Student: What is the target, and where does the binder sit?

Tutor: It is AlpA, the prophage CP4-57 regulatory protein from Gammaproteobacteria. A 76-residue helical minibinder is modelled against its strands and a neighbouring loop and helix, where acidic side chains surround a hydrophobic patch. Every structure, gain, loss and neutral result here is computed rather than measured.

Student: The target sequence is: MKYYEFTLVAKGIEEYQDPIVEIGDDLIDAGVDDCIVVMRNNAVLLDFDRESISYMEATLSAIKQIEKITKLVVISIDAGQYIGLSDAAELSDMTRSALSKYSTGRRGDGTFPCPYLRVSGKTPLYDWAEVSEWLSSKRIIENELAQNARITSKINTSLKIRNRNELEEIKSITNQLLAS

The starting binder is: MDLRKVLKMMSKQLRANFDEEEYDRMADIAELYLNGDDEAFEKALEEFREHLEERGDDGDLFRKFKQFLKAIKRMQ

Predicted complex (target, then binder):
């Protein structure tokens, strides 16, 4: 057992008159003592420090618990997914310069992942799970950091597509893509 | 917002129990944290951890205090 720190982003604030107080009361009433409710930039943030057997169990149990005891809907784990190299440096505890050298092939074997979005822009965005897995494969960061990044990516994808109509449309598109 | 008042409100959510002097110290430490005075903050933070340990904290209250600090920073 160890403690996992993570932040959940949720919507549904309009269901409340005094959200911080009312959501806080829901947490107290349910005996939840590892979560602080914060509001920032029109988002509801749920800051957890959860003791669990794994990061996946910690995050999934927290999401399920919040949606059971509040009127909120969790939309993501706020841990980076598509990010610039400055954010990747912060998440990996590396310098921006070191990551830039990997990204251009000046350092490493030239296999650093390519950008995923805004590729032609001044600040291209990378898939953090891919970057962290690459860094782990080169033993630059701890494997757990990459494992948690991949778990976050999978959970966030699941949260986005769990609407039944959206899921069925995405299944259809996926089947077309898989048909060679 | 008054840091002492905010800390008291957060304590209710986390079921954390601190006395009035401890809340004053927590507010002072939070201000050091927010101001970016890293050396003074780390020293005060460690001294507070030792204080809590001396009165029987097994690390639970100190961990909850660190959780408060993160939350307060995000409110900025």
């Amino acid at each position: 057992m160890k403690y996992y720190e993570f932040t959940l982003v949720a919507k549904g604030i309009e269901e409340y008159q005094d959200p911080i107080v009312e959501i806080g009361d829901d947490l107290i009433d349910a005996g939840v003592d590892d979560c602080i409710v914060v509001m920032r930039n029109n988002a509801v943030l749920l800051d957890f420090d959860r003791e669990s057997i794994s990061y996946m169990e910690a995050t999934l149990s927290a999401i399920k618990q919040i949606e059971k005891i509040t009127k909120l809907v969790v939309i993501s784990i706020d841990a980076g997914q598509y990010i610039g190299l400055s954010d990747a440096a912060e998440l990996s505890d590396m310098t921006r310069s070191a990551l830039s050298k990997y990204s251009t092939g000046r350092r490493g074997d030239g296999t650093f992942p390519c950008p995923y979005l805004r590729v032609s822009g001044k600040t291209p965005l990378y898939d953090w799970a891919e970057v962290s897995e690459w860094l782990s494969s080169k033993r630059i960061i701890e494997n757990e950091l990459a494992q948690n990044a991949r778990i976050t990516s999978k959970i966030n994808t699941s949260l986005k597509i769990r609407n039944r109509n959206e899921l069925e449309e995405i299944k259809s598109i996926t089947n077309q893509l898989l048909a060679s | 917002m008054d840091l002492r008042k905010v800390l008291k409100m957060m304590s209710k959510q986390l079921r954390a129990n601190f006395d009035e002097e401890e809340y004053d110290r927590m507010a002072d430490i939070a201000e050091l944290y927010l101001n970016g005075d890293d050396e003074a903050f780390e020293k005060a933070l460690e001294e507070f951890r030792e204080h809590l340990e001396e009165r029987g904290d097994d690390g639970d209250l100190f961990r909850k205090f660190k959780q408060f600090l993160k939350a307060i920073k995000r409110m900025q």

What do the binder mutations K12R and K70R do?

Tutor: Together they are predicted to strengthen binding. In helix 1, Lys12 only grazes the target's Ile28, whereas Arg12 rests against it and forms a salt bridge with Asp25. In helix 4, Arg70 keeps lysine's bridge to target Glu5 and adds packing. Either could help, and this mutant becomes the parent sequence.

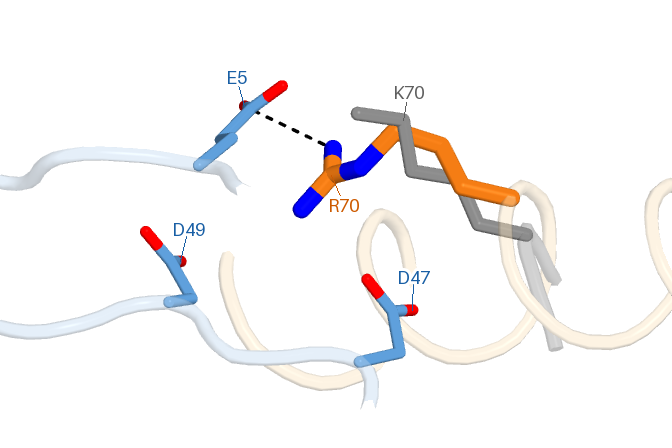
K70R near target Glu5, Asp47 and Asp49, with the old side chain gray, the new one orange and target residues blue. Here and below, any dashes link polar atoms that lie close in one sampled model; a bond that most other predictions lack is treated as absent in the text.

Student: What about Q67W with R74Q?

Tutor: This helix 4 pair is predicted to weaken binding greatly. Tryptophan loses Gln67's hydrogen bonds to the target backbone at Asp34 and Asp47, while Gln74 gives up arginine's bridge to target Asp78 and backbone bond to Arg40. Added bulk apparently cannot replace those polar links.

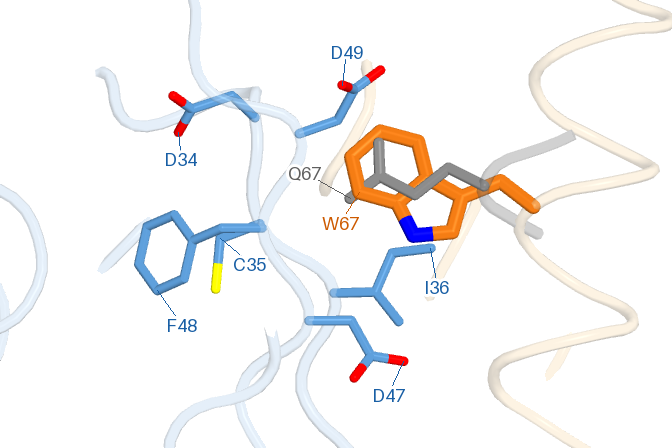
Q67W beside target Asp34, Ile36, Asp47 and Asp49.

Student: And R70D?

Tutor: Predicted binding weakens sharply. A salt bridge with target Glu5 gives way to neighbouring negative charges, which probably repel.

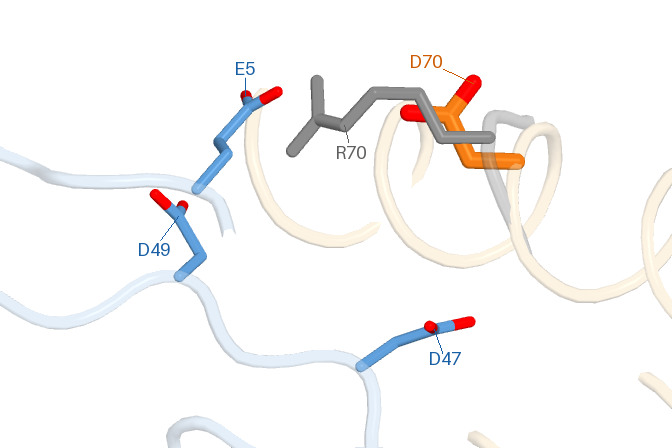
R70D with target Glu5, Asp47 and Asp49.

Student: How do K64Y and Q67P fare?

Tutor: They are predicted to weaken binding severely. This mutant cannot be placed reliably on the target, so its contacts are unknown. Lys64 hardly engages the target, but proline removes Gln67's hydrogen-bonding side chain and may distort helix 4.

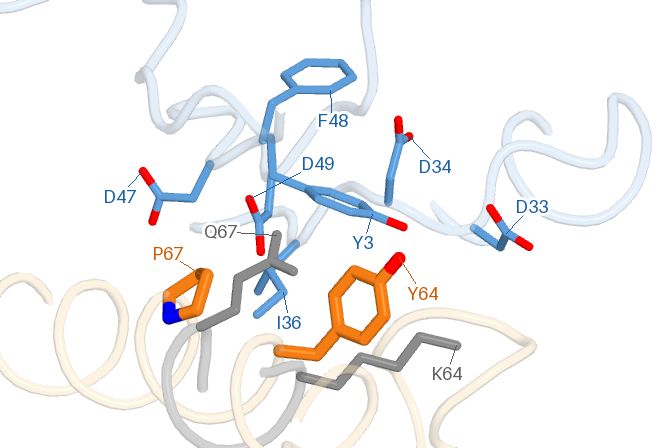
Q67P and K64Y with target Asp33, Asp34, Ile36 and Asp47.

Student: What happens with R74M?

Tutor: It is predicted to strengthen binding. The bridge to target Asp78 goes, but methionine keeps the backbone bond to Arg40 and lies against Leu45 and Asp47 as well as Thr7. The binder's Arg70 also gains a hydrogen bond to the backbone of target Phe48. A flexible nonpolar chain seems to suit this strand surface, and Met74 joins the parent sequence.

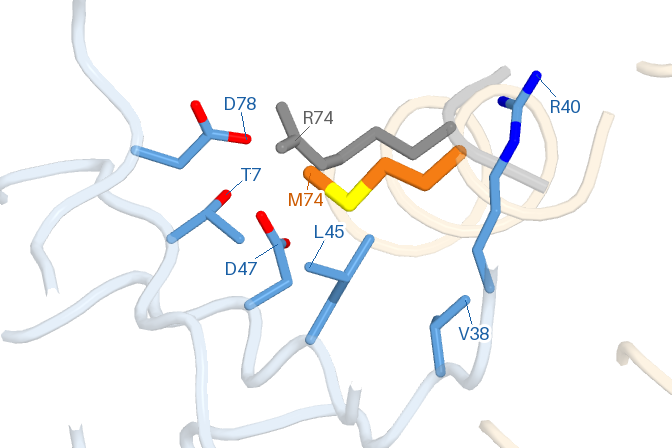
R74M among target Thr7, Arg40, Leu45, Asp47 and Asp78.

Student: And L14M, K73A and Q76I together?

Tutor: Much weaker binding is predicted. Met14 retains leucine's contacts with target Asp34, Cys35 and Ile36 and reaches Asp33, which the binder's Arg15 stops touching. Contacts at binder positions 73 and 76 are unchanged, leaving the size of the loss unexplained.

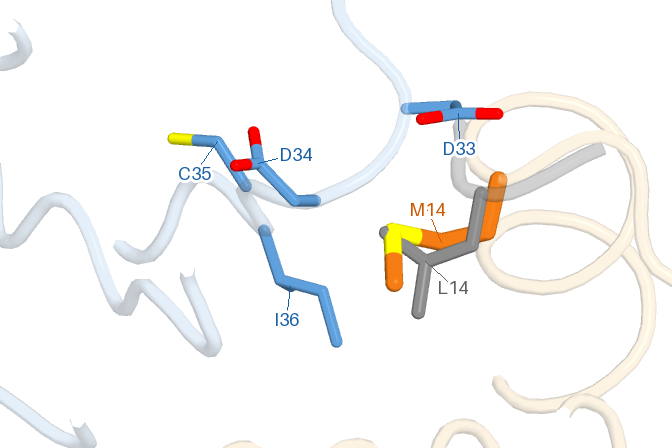
L14M beside target Asp33, Asp34, Cys35 and Ile36.

Student: What does R70F do?

Tutor: This mutation is predicted to weaken binding greatly. Arg70 now bridges target Glu5 and Asp47 and bonds to the Phe48 backbone. Phenylalanine, uncharged and unable to donate such a bond, merely brushes Asp47.

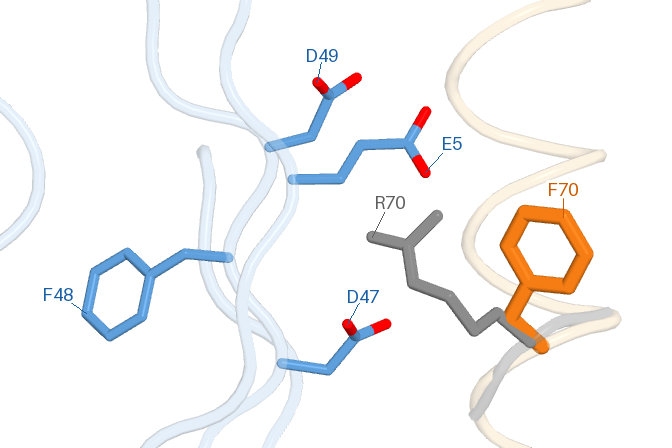
R70F near target Glu5, Asp47 and Phe48.

Student: How about M10R with L14F?

Tutor: Binding is expected to weaken substantially. Arg10 touches target Ile36 as methionine does, but Phe14 trades leucine's contacts along Asp34 to Ile36 for Asp33. The binder's Gln13 also loses its bond to the backbone of target Val37. Helix 1 may sit less well, through either mutation.

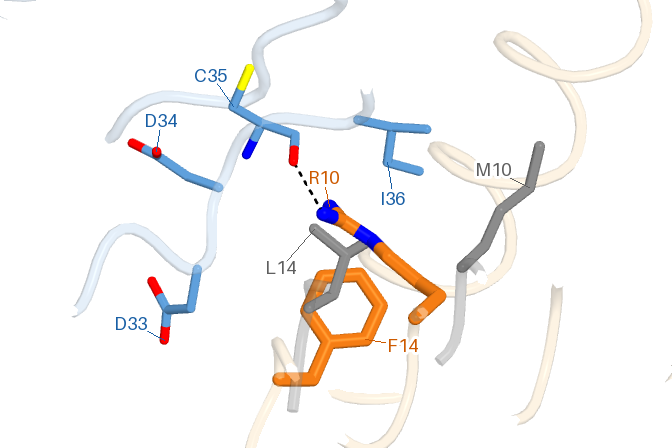
L14F and M10R with target Asp33, Asp34, Cys35 and Ile36.

Student: And M10R with A71L?

Tutor: That mutant is also predicted to bind far more weakly. Leu71 in helix 4 extends alanine's contact with target Ile36 to Val38. Arg10 takes over Gln13's bond to target Val37, while the binder's Arg63 loses its bridge to target Asp49. Crowding near the patch is a plausible cause.

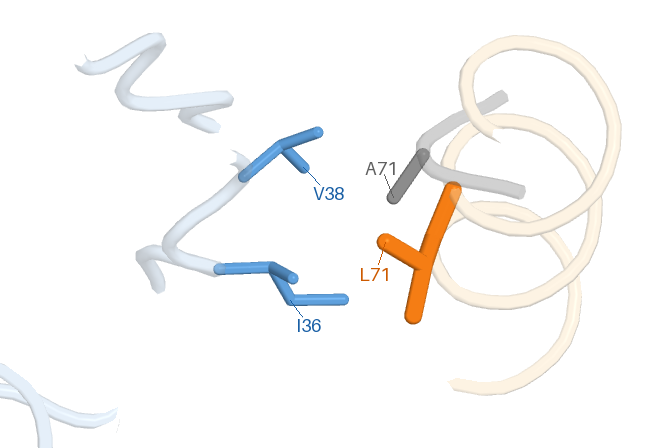
A71L beside target Ile36 and Val38.

Student: What comes of R15Q, E50Q and F68M?

Tutor: They are predicted to strengthen binding, and all enter the parent sequence. The contacts do not show why. Like their predecessors, Gln15 in the loop meets target Asp33, Met68 in helix 4 meets target Ile36, and Gln50 in helix 3 makes no lasting contact.

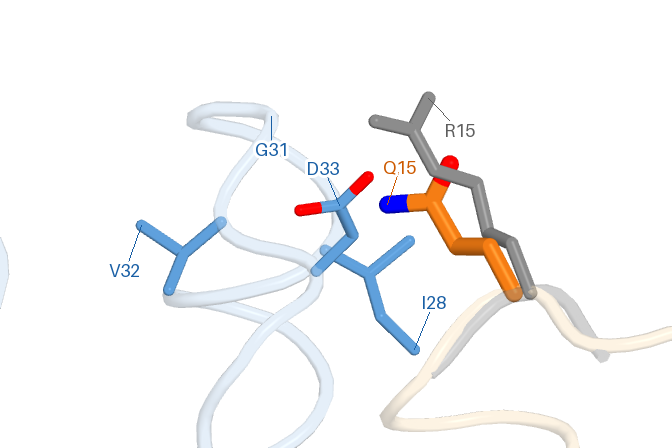
R15Q near target Ile28, Gly31, Val32 and Asp33.

Student: What about M10F, R63K and K64E?

Tutor: The combination is predicted to weaken binding. Phe10 adds contact with target Val38, but Lys63 loses arginine's hydrogen bond to target Tyr3 while keeping the Asp49 bridge. Glu64 drops lysine's faint contact with target Asp33. The lost bond or the extra negative charge could be responsible.

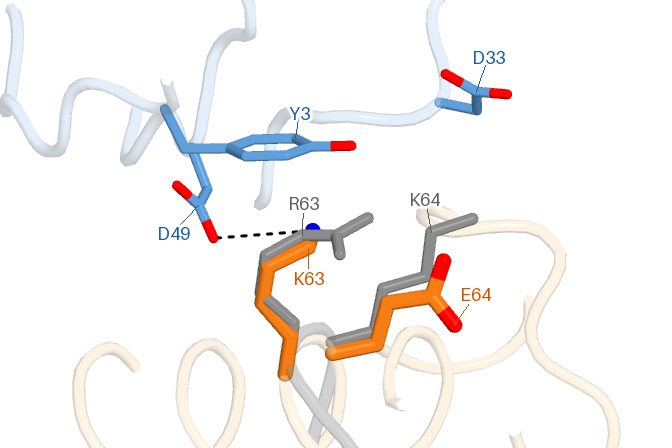
R63K and K64E with target Tyr3, Asp33 and Asp49.

Student: And Q13I with R70L?

Tutor: A large weakening is predicted. Ile13 exchanges glutamine's bond to the target's Val37 backbone for contact with Gly24 and Leu27. Leu70 loses the bridges to target Glu5 and Asp47. Both mutations remove polar anchors, so both may contribute.

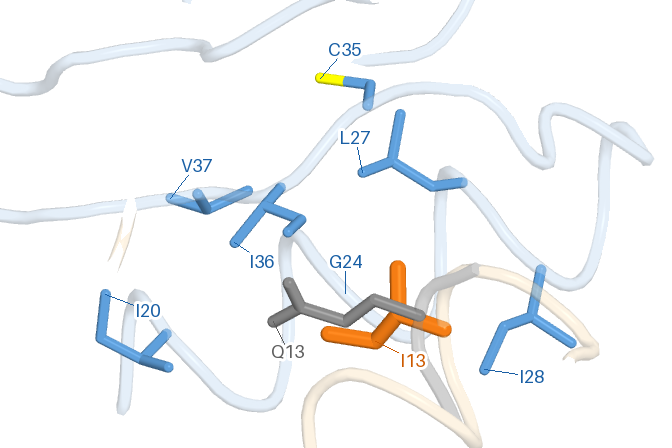
Q13I among target Gly24, Leu27, Ile28 and Val37.

Student: How do A27V, D60E and R70K compare?

Tutor: Predicted binding stays about the same, so the parent sequence stands. Position 27 in helix 2 remains off the interface, and Glu60 brings a like charge near target Asp33. Lys70 loses the links to target Asp47 and Phe48 but still bridges Glu5, suggesting that positive charge matters most there.

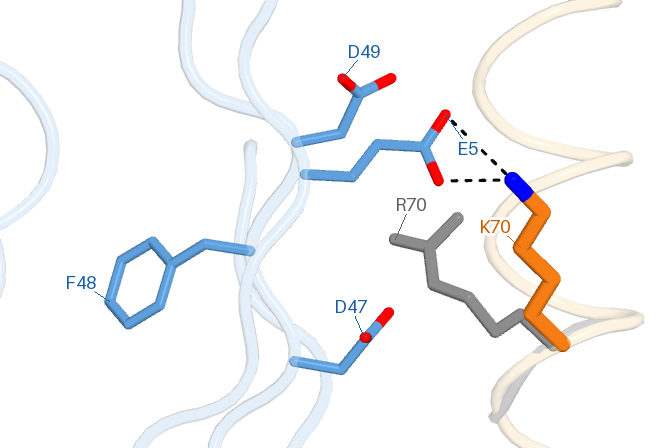
R70K near target Glu5, Asp47 and Phe48.

Student: What does M10Q do?

Tutor: It is predicted to leave binding essentially unchanged and is not carried forward. Glutamine leans on target Ile36 as methionine does, so a neutral chain of similar length seems sufficient.

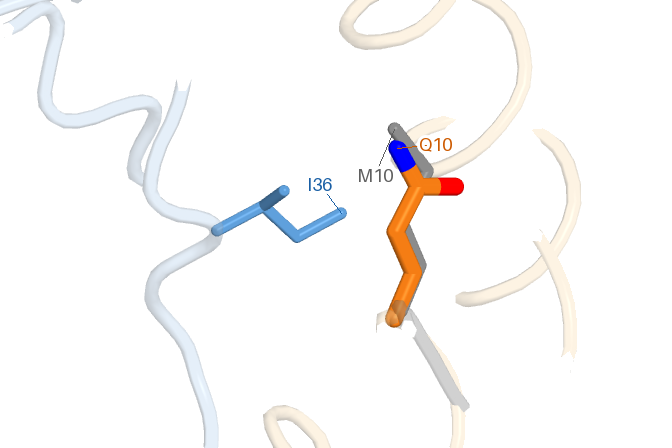
M10Q beside target Ile36.

Student: And R12V with R63H?

Tutor: These are predicted to weaken binding. Val12 loses the bridge to target Asp25 and scarcely reaches Ile28. His63 hydrogen-bonds to target Asp49 in place of a salt bridge and no longer bonds to Tyr3. Losing long, positive side chains probably matters, though their effects cannot be separated.

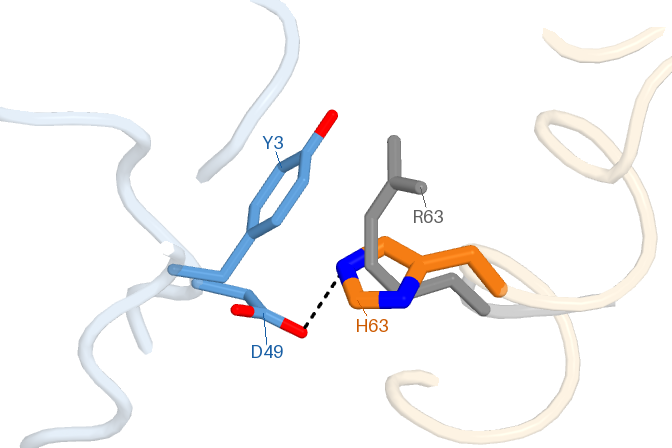
R63H with target Tyr3 and Asp49.

Student: What about Q76N?

Tutor: No real change in binding is predicted, and the parent sequence keeps Gln76. This terminal residue bonds to target Arg40 through its backbone, which asparagine does too.

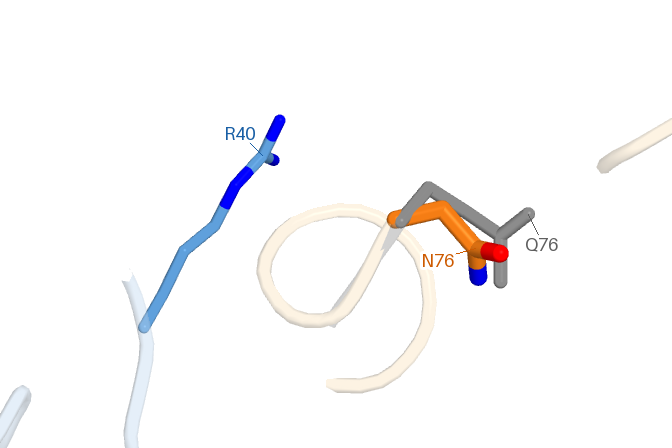
Q76N beside target Arg40.

Student: Which design is best overall?

Tutor: The one carrying K12R, R15Q, E50Q, F68M, K70R and R74M. It is predicted to bind far more strongly than the starting binder, with a confidently modelled interface.

Its sequence is: MDLRKVLKMMSRQLQANFDEEEYDRMADIAELYLNGDDEAFEKALEEFRQHLEERGDDGDLFRKFKQMLRAIKMMQ

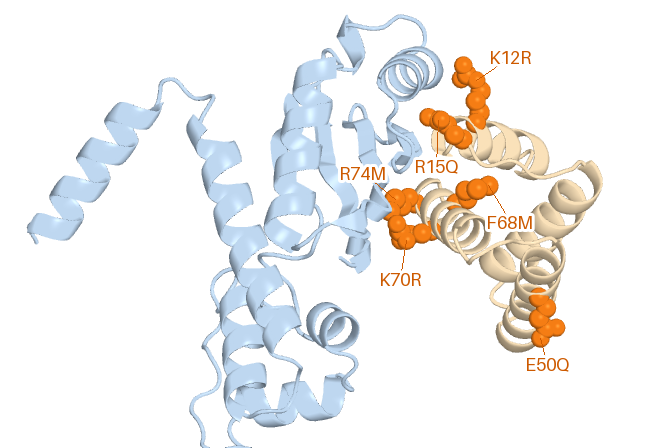
The final complex, with the target pale blue, the binder pale orange and side chains that differ from the start as orange spheres.

Student: So what does this target want from a binder?

Tutor: The predictions favor a nonpolar centre with positive edges, supplied by helices 1 and 4. The binder's Met10, Leu14, Met68 and Ala71 surround target Ile36, with glutamine tolerated at 10. Met75 covers target Val38, and methionine is preferred to arginine at 74.

At the edges, the clearest preference is for arginine or lysine at 70, facing target Glu5. Arg12 and Arg63 pair with target Asp25 and Asp49, while Gln13 and Gln67 hydrogen-bond to the target backbone, although support for these comes from combined mutations.

The predictions argue against acidic or hydrophobic residues at 70 and, less certainly, against arginine at 10, proline in helix 4, and bulkier side chains at 14, 67 or 71.